The target is a bacterial GCN5-related N-acetyltransferase: MVGDGFHIELLGAQDRGAFCSGVDALDRYFRERVTQDVRRRVSNCFVLLDAENQVAGYYTFAAAGIPLTDLPESLTKRLPRYPSLPAGLIGRLAVERRYQRRGLGALLVVDAVARALRAEPAIYALVVDAKDEHAAAFYARLGFHRFTSQSNRLFIPISEIAKRLSGQEK

The starting design is a 74-residue minibinder: MTKEKFEKFLDEIMPDDEELKKNARKILLKIMEKREKGEELTDDEWFEAQIFLKEGFDPDDKELLEYLKELENQ

Backbone model:
């Protein structure tokens, strides 16, 4: 099954020096900046490790808000009229080049979903940044929706995860 | 026990919705039976299986499988 032999843990002392996703900005962030963001509580970082404990991927995870006005009216009709809703943000997500196209990006997203389901602070939805249409298509295949305003972001309500686990239509 | 933990999980994410819980039990049972037979999961089944696994419900857990089979036969 995809994901066998891999595990995910919080960023710590893992060796990041050889990590290469093929996207220079994501690689430099992971090697050089993410530790400071974690120390400042700007974001958490979760690291995917292979069976030899080599870094195979990472994602960042932080609290965020969704402005109510960014959501489809069909969703907001039954929501309280709060200015924003609580969300979990996957700000960055990268997979090591040799492990790409094996479903490990989806495994990282699943990890974030599971953390959102367990979160003690309420999380209405996960939000992701998709810098291009290739990234957006990846998240859309996992069930994320585009915001009604034009945006590089997609979202998935956590209540929708429960429906998926029960076999209801997306 | 695993079965009690699983039912508590369903209660937490599907409060007061017995039809959703019943369907979720069927979904997990289907995944577990496919795994037992060596059949491939669809992309959707894989996603569901990974969520269950992250919540502590291993698709290869024989005791959980027997519990779900018993419920389906009632």
């Amino acid at each position: 099954m995809v994901g066998d032999g891999f595990h995910i843990e919080l960023l710590g002392a893992q060796d990041r020096g050889a990590f290469c996703s093929g996207v220079d900005a994501l690689d430099r962030y992971f090697r050089e900046r993410v530790t400071q963001d974690v120390r400042r509580r700007v974001s958490n970082c979760f690291v995917l490790l292979d069976a030899e404990n080599q870094v195979a991927g990472y994602y960042t995870f932080a609290a965020a808000g969704i402005p109510l006005t960014d959501l489809p009216e069909s969703l907001t009709k039954r929501l309280p009229r709060y200015p924003s809703l609580p969300a979990g943000l996957i700000g960055r997500l990268a997979v090591e080049r040799r492990y790409q196209r094996r479903g490990l990006g989806a495994l990282l997203v699943v990890d974030a979903v599971a953390r959102a389901l367990r979160a003690e602070p309420a999380i209405y939805a996960l939000v992701v940044d998709a810098k291009d249409e290739h990234a957006a298509a990846f998240y859309a295949r996992l069930g994320f929706h585009r915001f009604t305003s034009q945006s590089n972001r997609l979202f998935i309500p956590i209540s929708e995860i429960a429906k998926r686990l029960s076999g209801q239509e997306k | 026990m695993t079965k009690e933990k699983f039912e508590k999980f369903l209660d937490e994410i599907m409060p007061d919705d017995e039809e959703l819980k019943k369907n979720a039990r069927k979904i997990l049972l289907k995944i577990m039976e496919k795994r037992e037979k060596g059949e491939e999961l669809t992309d959707d089944e894989w996603f569901e299986a990974q969520i269950f696994l992250k919540e502590g419900f291993d698709p290869d857990d024989k005791e959980l499988l027997e519990y779900l089979k018993e419920l389906e036969n009632q």

The site centres on two helical stretches of the target, Ala106 to Arg118 and Ile161 to Ser166, with neighbouring loops and the N-terminus. It is largely hydrophobic, with charged residues such as Asp111, Arg118 and Arg164 alongside. The binder meets it mainly through its third helix. All structures and outcomes here are computed predictions, not laboratory measurements. Each mutant is compared with the reference, the best design so far.

Suppose p.Ile27Val were present: would the binder be predicted to bind more poorly? No, better. In the binder's second helix, Ile27 lies against the target's Ser166 and Gly167, whereas valine touches Leu165 and Ser166. The shorter side chain may settle more comfortably beside the hydrophobic leucine. This mutant becomes the reference.

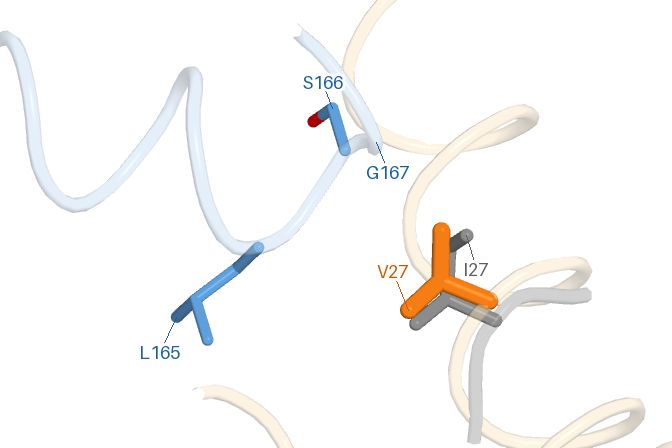
p.Ile27Val beside the target's Leu165, Ser166 and Gly167, with the old side chain gray, the new one orange and target residues blue. Here and below, any dashes link polar atoms that lie close in one sampled model; the description keeps to bonds found in a majority of the models.

Does p.Asp44Glu favour predicted binding or disfavour it? It disfavours it. In the reference, Asp44 of the third helix has no steady partner, while the longer glutamate forms a salt bridge with the target's Arg164. That added contact does not explain the decline. Aspartate stays.

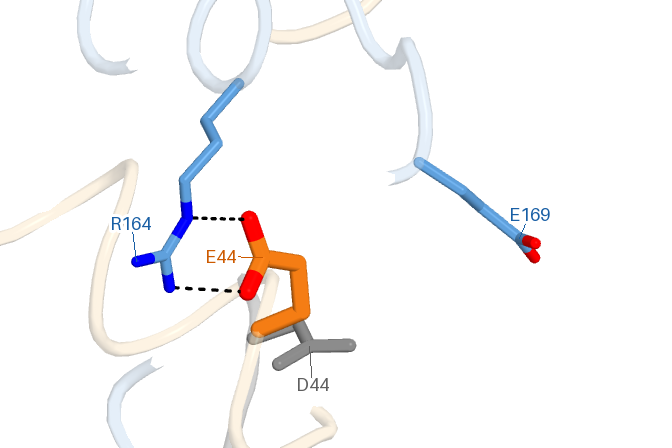
p.Asp44Glu with the target's Arg164 and Glu169.

Is modelled binding worse or better with p.Met14Phe? Worse. Met14, in a binder loop, rests on the target's Ala162, and phenylalanine extends that contact to Ser166. The contacts offer no clear reason for the setback, and the reference stands.

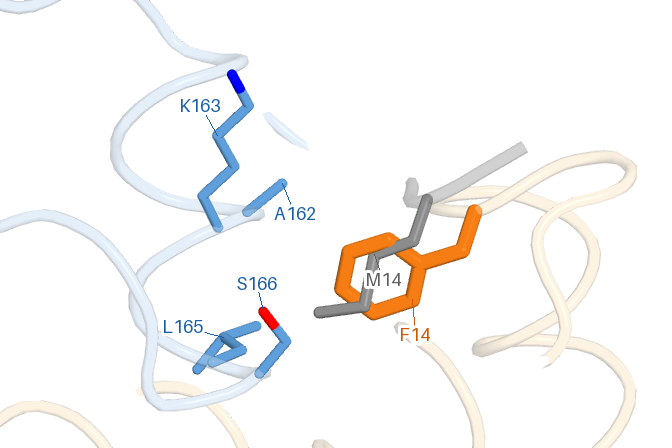
p.Met14Phe near the target's Ala162, Leu165 and Ser166.

How would you categorise the predicted effect of p.Ile51Leu: affinity-enhancing, affinity-reducing or affinity-neutral? Affinity-reducing. Ile51, in the third helix, sits against the target's Val110, Val113 and Leu165, and leucine also reaches Ala114 and Leu117. The binder's Gln50 gains a hydrogen bond to the backbone of target Val2, but its Trp46 loses Met1 and Val110. Leucine's different branching may shift the helix at the tryptophan's expense. Isoleucine stays.

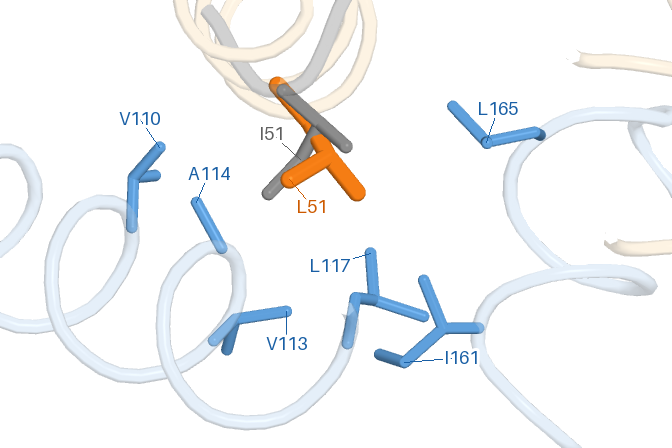
p.Ile51Leu among the target's Val110, Val113, Ala114, Leu117 and Leu165.

If the binder carried p.Met14Arg, would poorer binding be expected? Yes, far poorer. Methionine lies on the target's Ala162, but with arginine the binder cannot be placed reliably, so no new contacts can be read. A charge may be costly against this small nonpolar residue. The mutant is dropped.

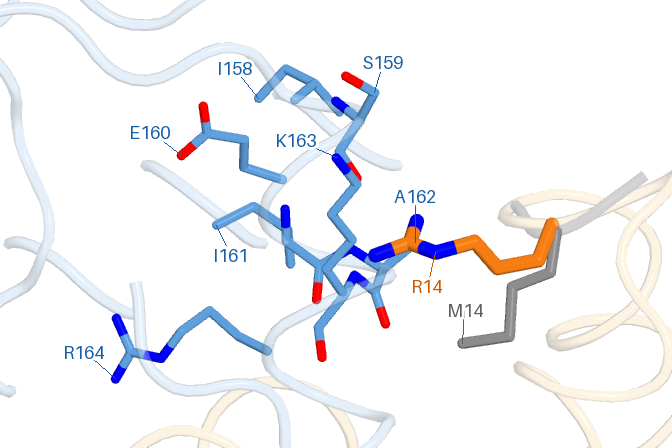
p.Met14Arg laid onto the reference's pose, near target residues Ile158 to Arg164.

Is computed binding favoured or disfavoured by p.Asp44His? Strongly disfavoured. Histidine touches the target's Lys170, where aspartate has no lasting contact. The binder's Phe47 gains Ile161, but its Trp46 loses both Leu107 and the hydrogen bond to the Val2 backbone. The ring may unsettle the nearby tryptophan. The reference is unchanged.

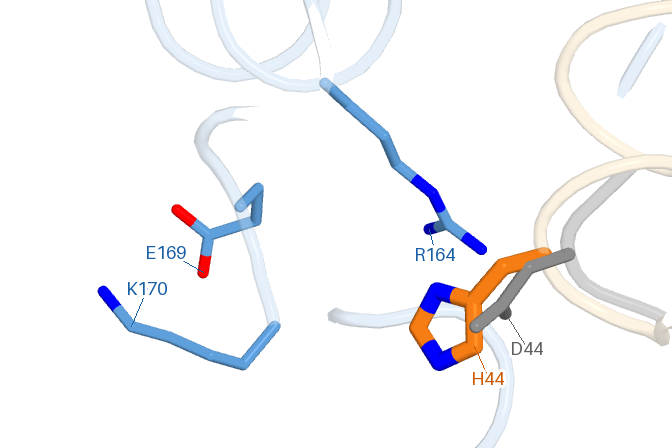
p.Asp44His beside the target's Arg164, Glu169 and Lys170.

With p.Met14Phe, p.Lys54Arg and p.Glu55Leu together, is predicted binding worse or better? Better. Phe14 again covers the target's Ala162 and Ser166. In the third helix, Arg54 keeps lysine's salt bridge to Asp111, trades Ala114 for Leu107 and Val110, and makes a backbone hydrogen bond to Arg118. Leu55 nestles against Ala114, Leu117 and Arg118, which glutamate only grazes. Elsewhere, binder Phe47 gains Ile161, while Phe9 loses Leu165 and Ile51 loses Val110.

Since p.Met14Phe alone fares worse, better coverage of the hydrophobic surface by residues 54 and 55 is a plausible explanation, though neither substitution is isolated. All three enter the reference.

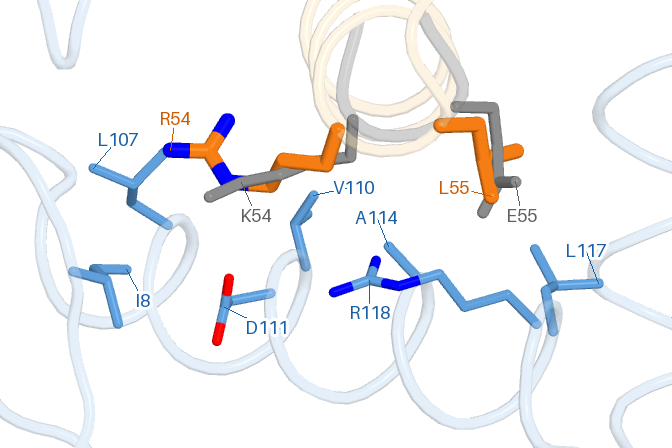
p.Lys54Arg and p.Glu55Leu against the target's Leu107, Val110, Asp111, Ala114, Leu117 and Arg118.

Would a mutant with p.Phe14Leu, p.Phe47Leu and p.Glu48Pro be predicted to have enhanced, reduced or unchanged affinity? Greatly reduced. Leu14 keeps the target's Ala162 but loses Ser166. Phe47 lies on Val110, Ile161 and Arg164, whereas leucine merely brushes Val110 and Arg164. Pro48 weakens glutamate's contact with Leu165. Smaller shifts occur elsewhere, including binder Val27 leaving Leu165. Lost aromatic bulk and a proline within the third helix could both hurt, but their effects cannot be separated. None is kept.

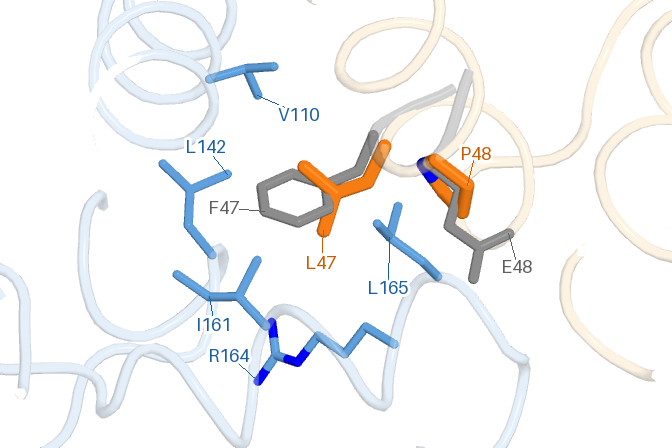
p.Phe47Leu and p.Glu48Pro near the target's Val110, Ile161, Arg164 and Leu165.

Suppose p.Asp44Glu were placed in the current reference: would predicted binding be poorer? No, about as good as before. Aspartate only skims the target's Arg164. Glutamate forms a salt bridge with it but also approaches the like-charged Glu169, which may offset the attraction. The bridge brings no gain in either background, and aspartate stays.

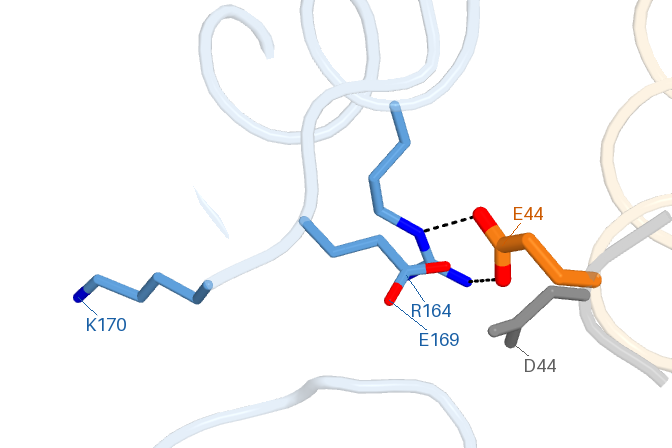
p.Asp44Glu with the target's Arg164, Glu169 and Lys170.

Does p.Glu12Lys favour or disfavour modelled binding? Neither, it seems. Glu12, in the first helix, has no stable contact, while lysine hydrogen-bonds to the backbone of the target's Leu117 and Ala119. Such bonds may earn little when a flexible side chain must give up water to make them. The reference stands.

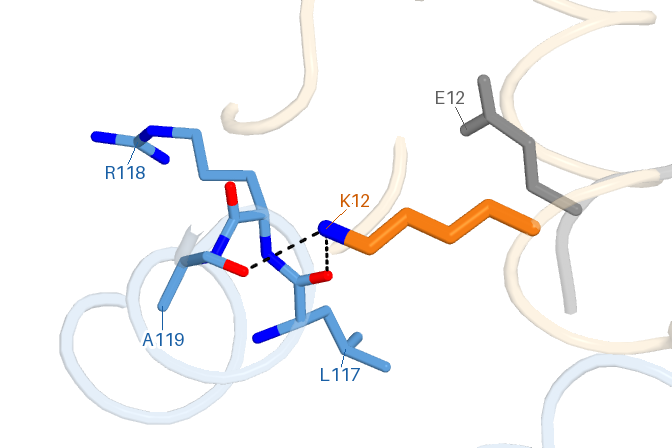
p.Glu12Lys near the target's Leu117, Arg118 and Ala119.

Is binding expected to be worse or better with p.Met32Val? Worse. Neither residue at this position in the second helix touches the target consistently, so contacts cannot explain it. Valine suits helices less well than methionine and may compromise the binder's own fold. Methionine stays.

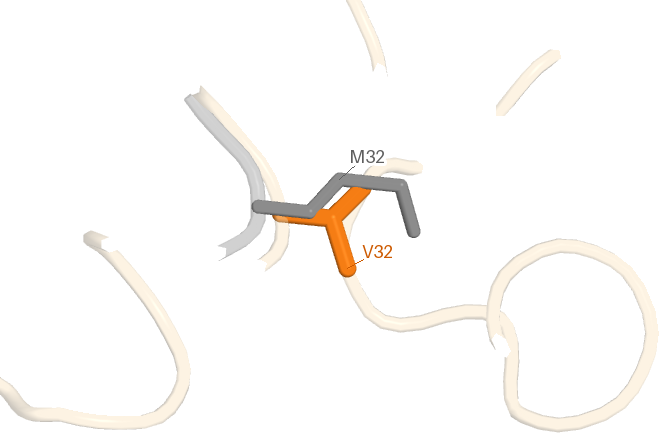
p.Met32Val, with no target residue close enough to be drawn.

Is p.Glu48Gln computed to be affinity-enhancing, affinity-reducing or affinity-neutral? Affinity-enhancing. Glutamine preserves the contact with the target's Leu165 and adds a hydrogen bond to the backbone of Arg164. Its neutral amide can donate to a backbone carbonyl, as a charged glutamate cannot, which plausibly explains the gain. Binder Phe9 also regains Leu165, while Phe47 loses Ile161. This mutant becomes the reference.

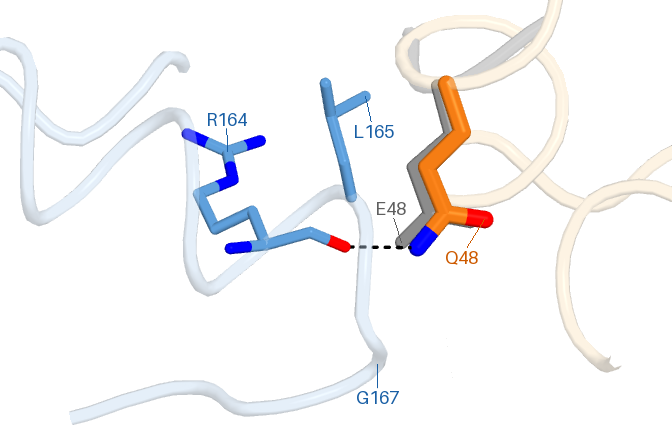
p.Glu48Gln beside the target's Arg164, Leu165 and Gly167.

If p.Ile13Trp, p.Val27His and p.Arg35Asn were all present, would the binder be predicted to do worse? Yes, much worse. In the first helix, Ile13 hardly reaches the target, whereas tryptophan contacts Leu117, Ile158 and Ala162. His27 adds Gly167 to valine's contacts, and Asn35, in the second helix, gives up arginine's hold on Met1. Binder Phe47 gains Leu142, but Phe14 loses Ser166 and Trp46 loses Val110. The added bulk may displace the binder, though no single substitution can be blamed. All are discarded.

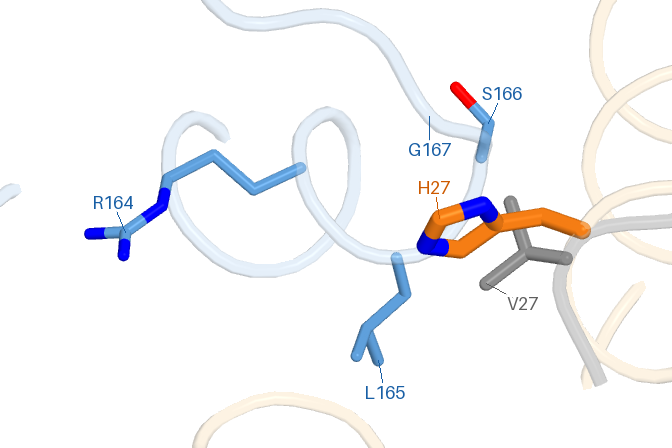
p.Val27His against target residues Arg164 to Gly167.

Do p.Phe14Tyr, p.Gln50Asn and p.Phe52Tyr together favour or disfavour predicted binding? Apparently neither. Both tyrosines retain the phenylalanine contacts and add hydrogen bonds to the target backbone, Tyr14 at Ala162 and Ser166, and Tyr52 at Leu165. The shorter Asn50 loses glutamine's hydrogen bond to Val2 and withdraws from Leu107 and Val110. Gains and losses may cancel, and the reference is retained.

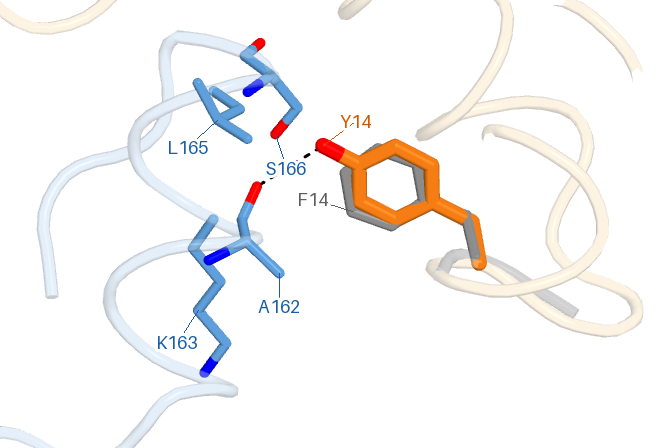
p.Phe14Tyr near the target's Ala162, Leu165 and Ser166.

Is computed binding worse or better with p.Ile51Val? Neither; it is essentially unchanged. Valine keeps isoleucine's contacts with the target's Val113 and Leu165, and binder Phe47 picks up Ile161. Both residues branch at the beta carbon, unlike leucine, so shape may matter more here than size. Isoleucine stays.

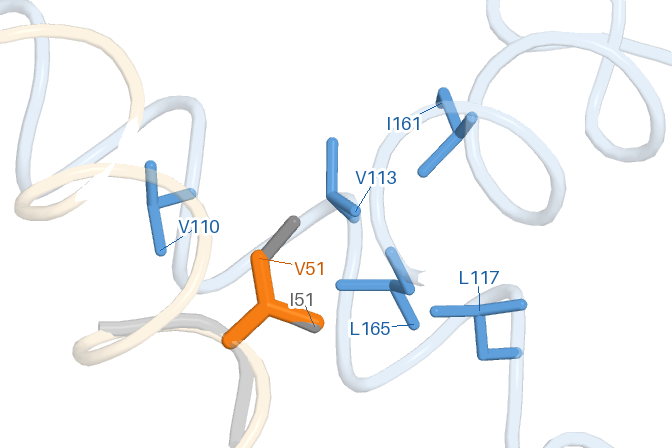
p.Ile51Val among the target's Val110, Val113, Leu117 and Leu165.

The best design overall carries p.Met14Phe, p.Ile27Val, p.Glu48Gln, p.Lys54Arg and p.Glu55Leu. It is predicted to bind far better than the starting design, with a confidently modelled interface.

Its sequence is: MTKEKFEKFLDEIFPDDEELKKNARKVLLKIMEKREKGEELTDDEWFQAQIFLRLGFDPDDKELLEYLKELENQ

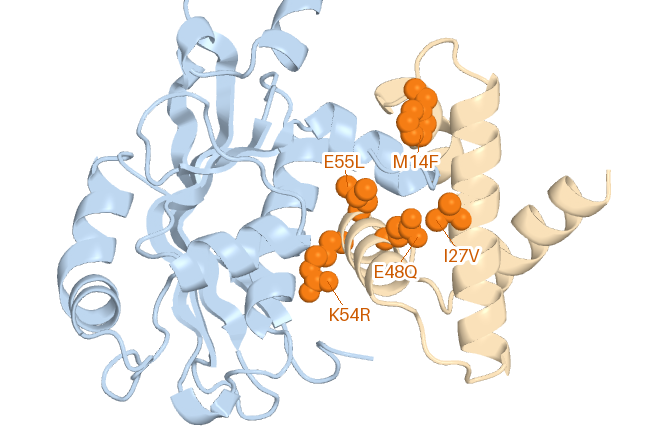
The final complex, with the target pale blue, the binder pale orange and side chains that differ from the start as orange spheres.

For this target, the predictions favour a hydrophobic face on the binder's third helix. Trp46 covers the target's N-terminus, Ala106, Leu107 and Val110, Phe47 lies on Val110 and Arg164, and isoleucine or valine at 51 meets Val113 and Leu165. The binder's Phe52 and compact Val27 also touch Leu165. Glutamines at 48 and 50 reach the target backbone. Arg54, paired with target Asp111, and Leu55, over Ala114 and Leu117, are favoured as a set with Phe14, although that aromatic residue does not help alone.

The predictions argue against arginine at binder position 14, histidine at 44, leucine at 51 and valine at 32. They also disfavour the combinations that put leucine at 47 with proline at 48, or bulky rings at 13 and 27. Extra polar contacts from positions 12 and 44 bring no predicted gain, and several mutants that loosen Trp46 fare worse despite making new contacts.